Engineer: A phenylalanine sits in a loop at the binding site of our target, a DUF2922 domain-containing protein from Lactobacillaceae.

The target sequence is MAKKVLKLVFKNAKEKSKMITIADPKEGLSKEVVQESMTKIAATKAFTKDEVVLYDSVDSAKYYTTQADEIFDNEAE

The starting antibody Fv is VH: QVQLQESGPGLVKPSETLSLTCTVSGSSLDIYFWHWVRQPPGKGLEGLGVILPGGLPFYNSALMSRVTISKDNSKSQVSLKMSSLTAADTAVYYCARNYLPRGIDVWGQGTTVTVSS VL: DIQMTQSPSSLSASLGDRVTISCSASQGIDGDLNWYQQKPDGTVKLLIYYADDLESGVPSRFSGSGSGTDYTLTISSLQPEDIATYYCQQEDVIPYTFGGGTKLEIK

Predicted structure:
Amino acid sequence: MAKKVLKLVFKNAKEKSKMITIADPKEGLSKEVVQESMTKIAATKAFTKDEVVLYDSVDSAKYYTTQADEIFDNEAE
Amino acid sequence: QVQLQESGPGLVKPSETLSLTCTVSGSSLDIYFWHWVRQPPGKGLEGLGVILPGGLPFYNSALMSRVTISKDNSKSQVSLKMSSLTAADTAVYYCARNYLPRGIDVWGQGTTVTVSS
Amino acid sequence: DIQMTQSPSSLSASLGDRVTISCSASQGIDGDLNWYQQKPDGTVKLLIYYADDLESGVPSRFSGSGSGTDYTLTISSLQPEDIATYYCQQEDVIPYTFGGGTKLEIK
Repeated sequence: MAKKVLKLVFKNAKEKSKMITIADPKEGLSKEVVQESMTKIAATKAFTKDEVVLYDSVDSAKYYTTQADEIFDNEAE
Repeated sequence: QVQLQESGPGLVKPSETLSLTCTVSGSSLDIYFWHWVRQPPGKGLEGLGVILPGGLPFYNSALMSRVTISKDNSKSQVSLKMSSLTAADTAVYYCARNYLPRGIDVWGQGTTVTVSS
Repeated sequence: DIQMTQSPSSLSASLGDRVTISCSASQGIDGDLNWYQQKPDGTVKLLIYYADDLESGVPSRFSGSGSGTDYTLTISSLQPEDIATYYCQQEDVIPYTFGGGTKLEIK
């Protein structure tokens, strides 16, 4: 079974990555809609922790897929 | 002073679609995350979904086939639609403002929705 | 989705007691943990965000701690107005999910 997440990747004010992660995202998200949303978040400069702006600039948005294929399961009874 | 006011029908029938509107005063819609959260009688809070700046919505995975969240910046409104209602959807429904990553700082009063024949 | 487990589900304590409520996440949430108070009339308010940052206007007897998967809300000296149900919520992965709640009663 494959698990899919969407990661909206920003850089904080210290140039470290900060992500907004979405589990089980709907498919078919347009680049334009995602990029506009992320741009608006970064433009606020209002999301801070310990005086560091967390969502300072837009970096990327990506789907991340993890899959596990069972060989055996001793708990299956 | 920020106010969130939910409005919609208090009683709806099974299999119908719930439509709720949250009217926002004293706040821009554009720079915040907006949530719908519900609470069935005697039970805990359940997030239904969130809509991000720019109108990008995300949903609770168990409900995502039935839930739509949208916003209309010009009317200062956030909306919830939920299809295929059952009695299990009886709850108080809240709209809420999320100052991410800083928690939900403004909550509506909640509106009671009863799903019954 | 991330499962949030609160314990205890209900709690009875005397005025002036130190009260501790626990919240456990099904995976690490990197301190993205909030606490809410819901009064008996249904009114909900934010108490703590980022695990340990106190929301403006919240009494200093409330504090939060924790990291990774395990988080704690503490009321240092229980007051009568603290009768409420308390919820944790993770804000690490959308959908943001709540714990089952802890109903706090006096006595």

Analyst: That residue is F47. Target residues carry no prefix, while H: and L: mark the heavy and light chains, each numbered sequentially. All structures and outcomes here are computed, and none is confirmed by experiment. Each design is compared with the reference, the best so far, which changes only when a design improves on it.

Engineer: What does H:P53V + H:Y59N do in CDR-H2? H:P53 rests on I41 and makes a backbone hydrogen bond to S37, while H:Y59 leans on K26.

Analyst: The modelled interaction gets weaker. Valine touches K40 and I41 without the S37 bond, asparagine has no steady partner, and H:D30 loses its K40 salt bridge. Proline may hold the loop in shape, though either substitution could be responsible.

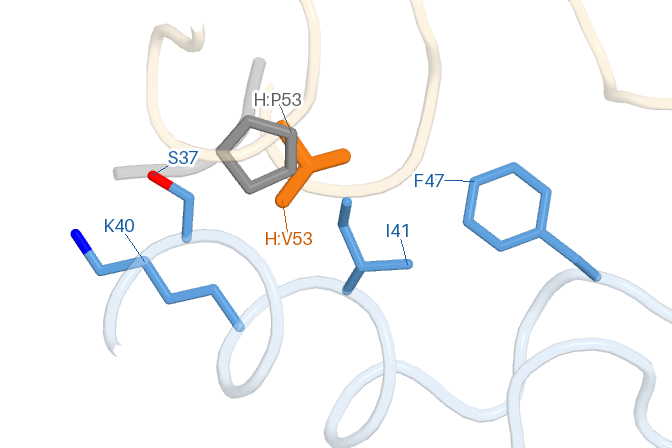
H:P53V near S37, K40, I41 and F47, with the old side chain gray, the new one orange and target residues blue. The close-ups each come from a single predicted structure, whose polar contacts are dashed; the description keeps to bonds found in a majority of the models.

Engineer: And L:D32Q, where the CDR-L1 aspartate forms a salt bridge with K18?

Analyst: It is computed to be favorable and becomes the reference. Glutamine hydrogen-bonds to K18 instead. A neutral amide may cost less to strip of water than a carboxylate.

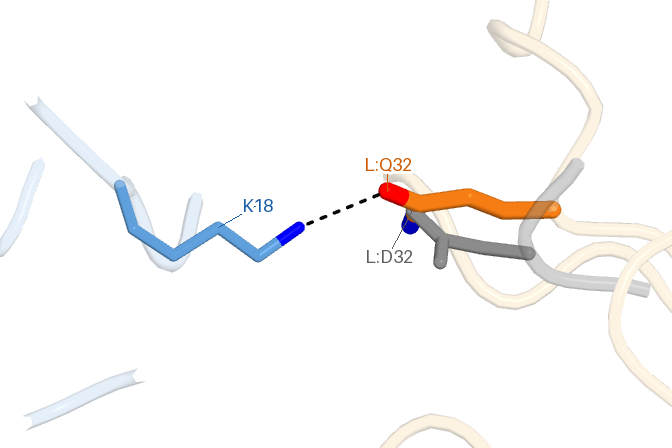
L:D32Q beside K18.

Engineer: Consider H:F33I + L:I94V. In CDR-H1, H:F33 contacts I20, I41 and F47. In CDR-L3, L:I94 touches I22 and pairs its backbone with T21 and A23.

Analyst: That design is predicted to be harmful. Valine keeps those contacts, but isoleucine has no steady ones, so the likelier cause is losing the ring that spans three hydrophobic side chains.

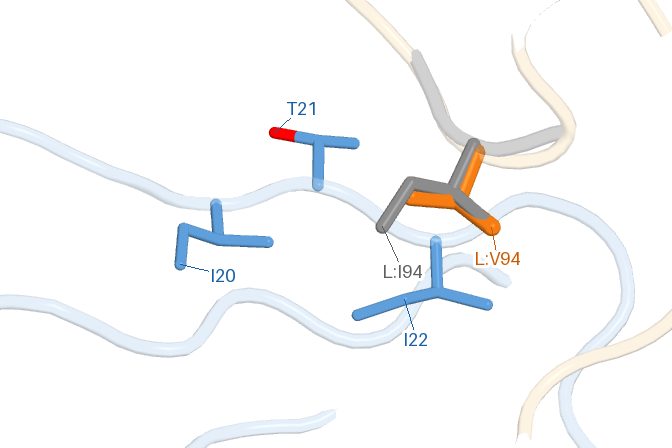
L:I94V with I20, T21 and I22.

Engineer: How about H:F58H + L:Q32D? H:F58 lies against L6 and I22, and L:Q32 bonds to K18.

Analyst: The modelled interaction gets much weaker. Histidine keeps I22 and bonds to the A23 backbone but loses L6, and aspartate only grazes K18. A polar ring may suit this hydrophobic patch poorly, and the design also undoes the earlier gain.

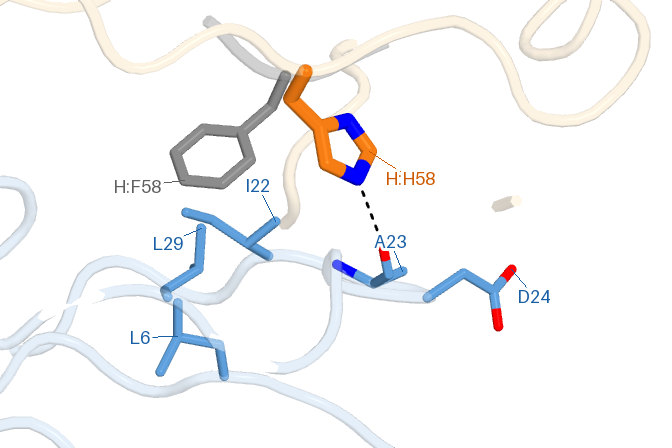
H:F58H among L6, I22, A23, D24 and L29.

Engineer: What about H:F58V + H:Y99I? Besides that L6 and I22 packing, this involves a CDR-H3 tyrosine that touches A46 and F47 and bonds to the A46 backbone.

Analyst: The pair is computed to be unfavorable. Valine reaches only I22, isoleucine only F47, and H:F33 loses I20. Thinner packing may explain it, but the two effects cannot be separated.

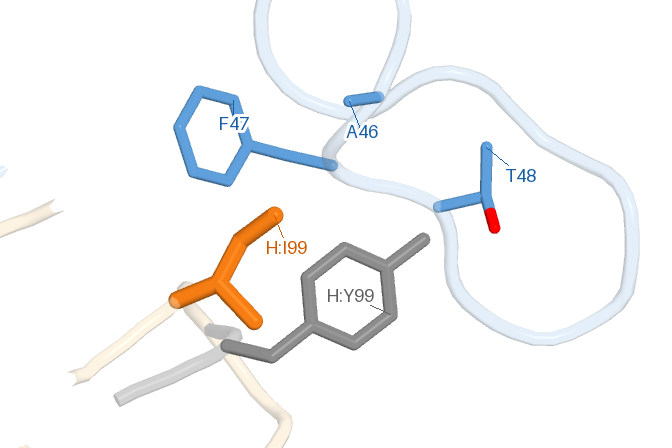
H:Y99I near A46, F47 and T48.

Engineer: And L:I94M alone, at the residue that touches I22 and pairs with T21 and A23?

Analyst: It is predicted to be harmless, with no gain. Methionine adds an I20 contact and keeps the rest. Backbone pairing probably matters more here than the side chain.

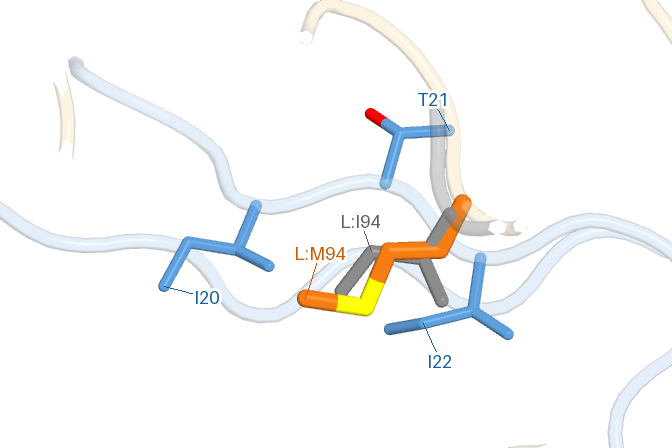
L:I94M with I20, T21 and I22.

Engineer: Take H:Y99V + H:R102K. The tyrosine contacts A46 and F47, and the arginine has no steady partner.

Analyst: The modelled interaction gets stronger, and both substitutions enter the reference. Valine only brushes A46 and F47, and lysine makes no lasting contact. The contacts do not explain the gain, although the tyrosine's hydrogen bond appears dispensable.

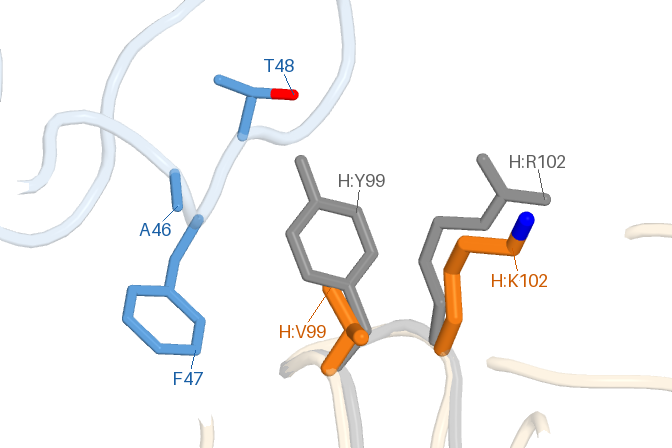
H:Y99V + H:R102K near A46, F47 and T48.

Engineer: What happens with H:N98F + L:V93I? H:N98 grazes F47, and L:V93 sits against T21 and A23.

Analyst: This is computed to be unfavorable. Isoleucine adds I22, while phenylalanine finds no steady contact. Extra bulk could disturb either loop, but the contacts give no clear cause.

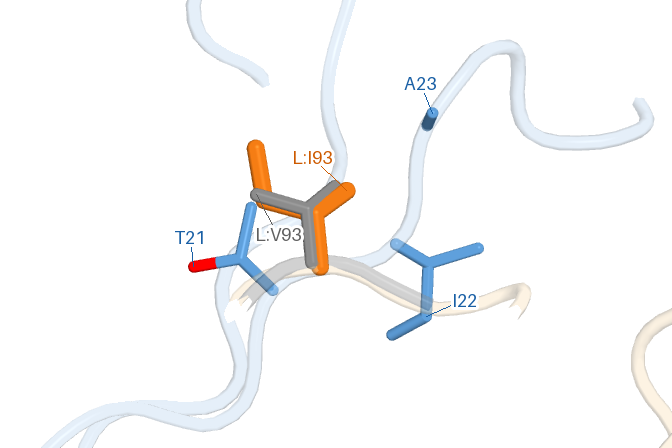
L:V93I along T21, I22 and A23.

Engineer: And H:D30L + H:L100Y? H:D30 forms the K40 salt bridge, and H:L100 touches F47 and Y55.

Analyst: The design is predicted to be very harmful. Leucine has no steady partner, tyrosine trades F47 for I20, and H:P101 loses K49. A hydrophobic residue by K40 and a bulky polar ring in CDR-H3 may both contribute.

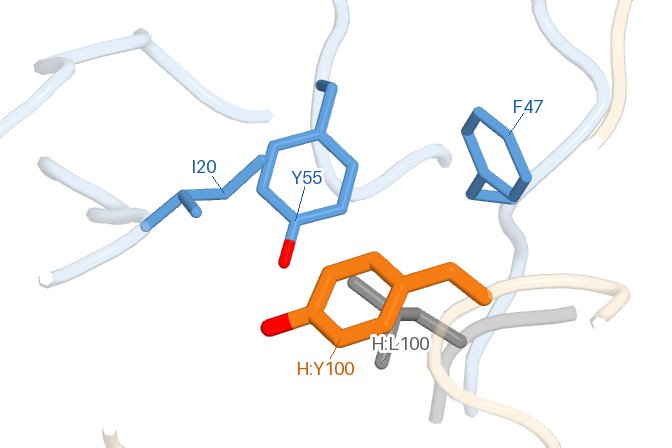
H:L100Y with I20, F47 and Y55.

Engineer: Suppose we revert with H:V99Y + L:Q32D. The valine skims A46 and F47, and the glutamine now has no steady contact.

Analyst: The modelled interaction gets weaker. Tyrosine regains its A46 bond and packs against F47, aspartate finds no partner, and H:P101 loses K49. This suggests that H:K102 alone cannot sustain the gains.

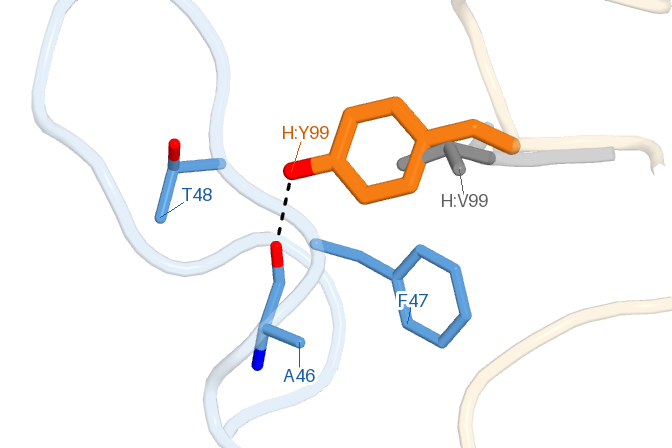
H:V99Y near A46, F47 and T48.

Engineer: What of H:L100I + L:D53Y? The leucine touches F47 and Y55, and the CDR-L2 aspartate forms a salt bridge with K49.

Analyst: The modelled interaction is about unchanged. Isoleucine keeps only Y55, while tyrosine packs against and hydrogen-bonds to K49 and D50, perhaps offsetting the lost charge pair.

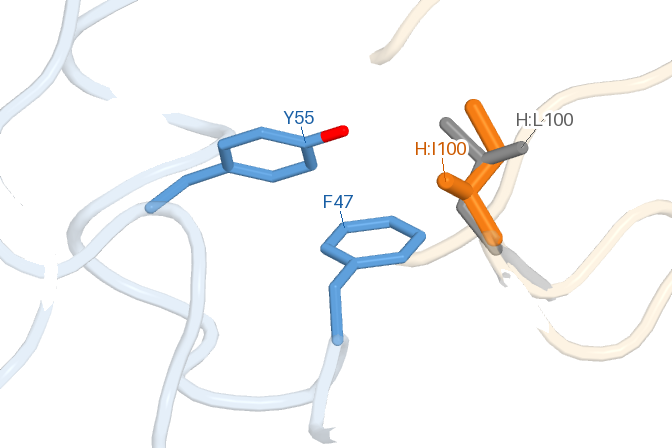
H:L100I beside F47 and Y55.

Engineer: And H:D30N + H:L100P, again replacing the partner of K40 and the residue against F47 and Y55?

Analyst: Together they are predicted to be harmless. Asparagine just brushes T44, proline keeps F47, and H:V99 now packs against F47 too. Either the salt bridge is dispensable or proline compensates for its loss.

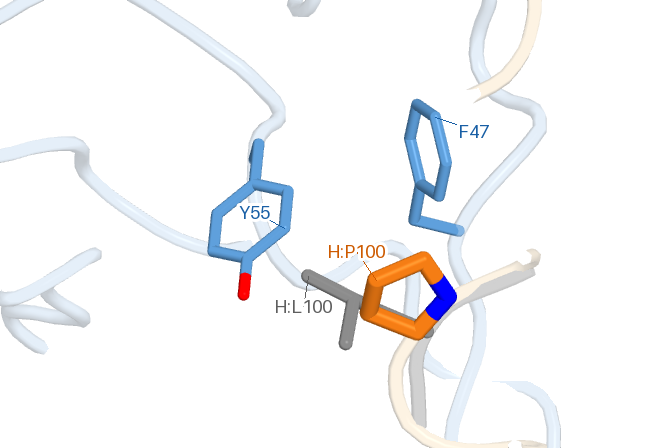
H:L100P beside F47 and Y55.

Engineer: How does H:F58T + H:L100F fare? H:F58 currently covers L6, I22 and L29, and H:L100 meets F47 and Y55.

Analyst: It is computed to be neutral. Threonine keeps only I22, phenylalanine touches I20 and Y55, and H:F33 loses I20 and F47. New contacts, including a hydrogen bond from H:S61 to D24, may compensate, so a ring at H:58 is not always needed.

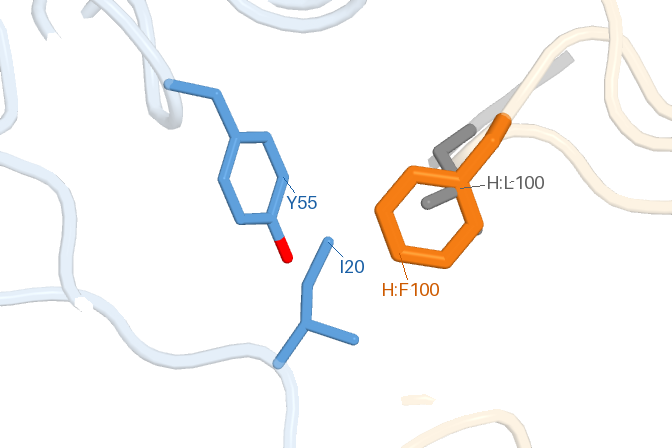
H:L100F near I20 and Y55, with the old binder laid onto the new pose.

Engineer: What about H:G55D + H:L100P? The CDR-H2 glycine has no steady contact, and the leucine touches F47 and Y55.

Analyst: This pair is predicted to be helpful and joins the reference. Aspartate grazes V33, proline and H:V99 pack against F47, and H:K102 bonds to T48. Proline beside H:P101 may stiffen CDR-H3, but neither substitution appears alone, so the credit is uncertain.

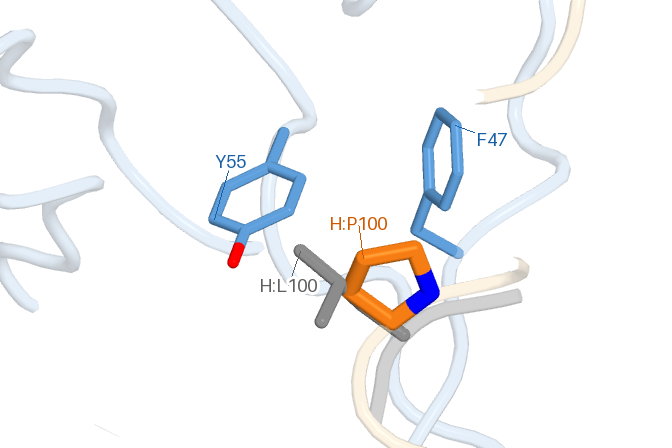
H:L100P with F47 and Y55.

Engineer: And L:I94E, where isoleucine touches I22 and pairs with T21 and A23?

Analyst: The modelled interaction stays about level, so the reference stands. Glutamate keeps the I22 contact and the backbone bonds, again suggesting that the main chain does the work.

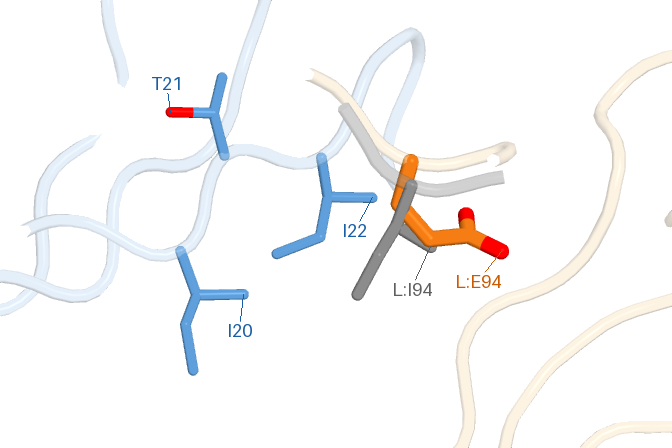
L:I94E with I20, T21 and I22.

Engineer: Which design is best overall?

Analyst: The one carrying H:G55D + H:Y99V + H:L100P + H:R102K + L:D32Q. Its predicted interaction is far stronger than the start's, and its interface is modelled with confidence.

Its sequence is VH: QVQLQESGPGLVKPSETLSLTCTVSGSSLDIYFWHWVRQPPGKGLEGLGVILPGDLPFYNSALMSRVTISKDNSKSQVSLKMSSLTAADTAVYYCARNVPPKGIDVWGQGTTVTVSS VL: DIQMTQSPSSLSASLGDRVTISCSASQGIDGQLNWYQQKPDGTVKLLIYYADDLESGVPSRFSGSGSGTDYTLTISSLQPEDIATYYCQQEDVIPYTFGGGTKLEIK

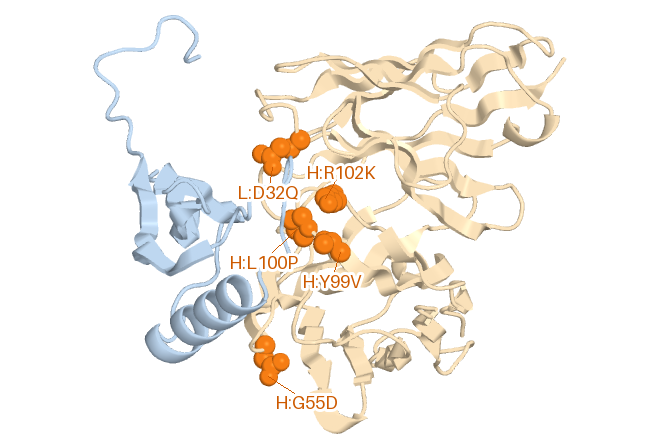
The final complex, with the target pale blue, the binder pale orange and side chains differing from the start as orange spheres.

Engineer: What does this target want from a binder?

Analyst: The predictions favor an aromatic H:F33 across I20, I41 and F47, and compact H:V99 and H:P100 against F47. L:94 pairs its backbone with T21 and A23 and accepts varied side chains. H:P53 and H:L56 cover the helix from V33 to I41, and H:F58 covers L6 and I22. Near K18, neutral glutamine at L:32 is preferred to aspartate. H:D30 and L:D53 pair with K40 and K49, though designs with polar replacements hold level.

The predictions argue against aspartate at L:32 and, on evidence from paired substitutions only, against isoleucine at H:33, valine at H:53, histidine or valine at H:58, phenylalanine at H:98, and leucine at H:30 with tyrosine at H:100.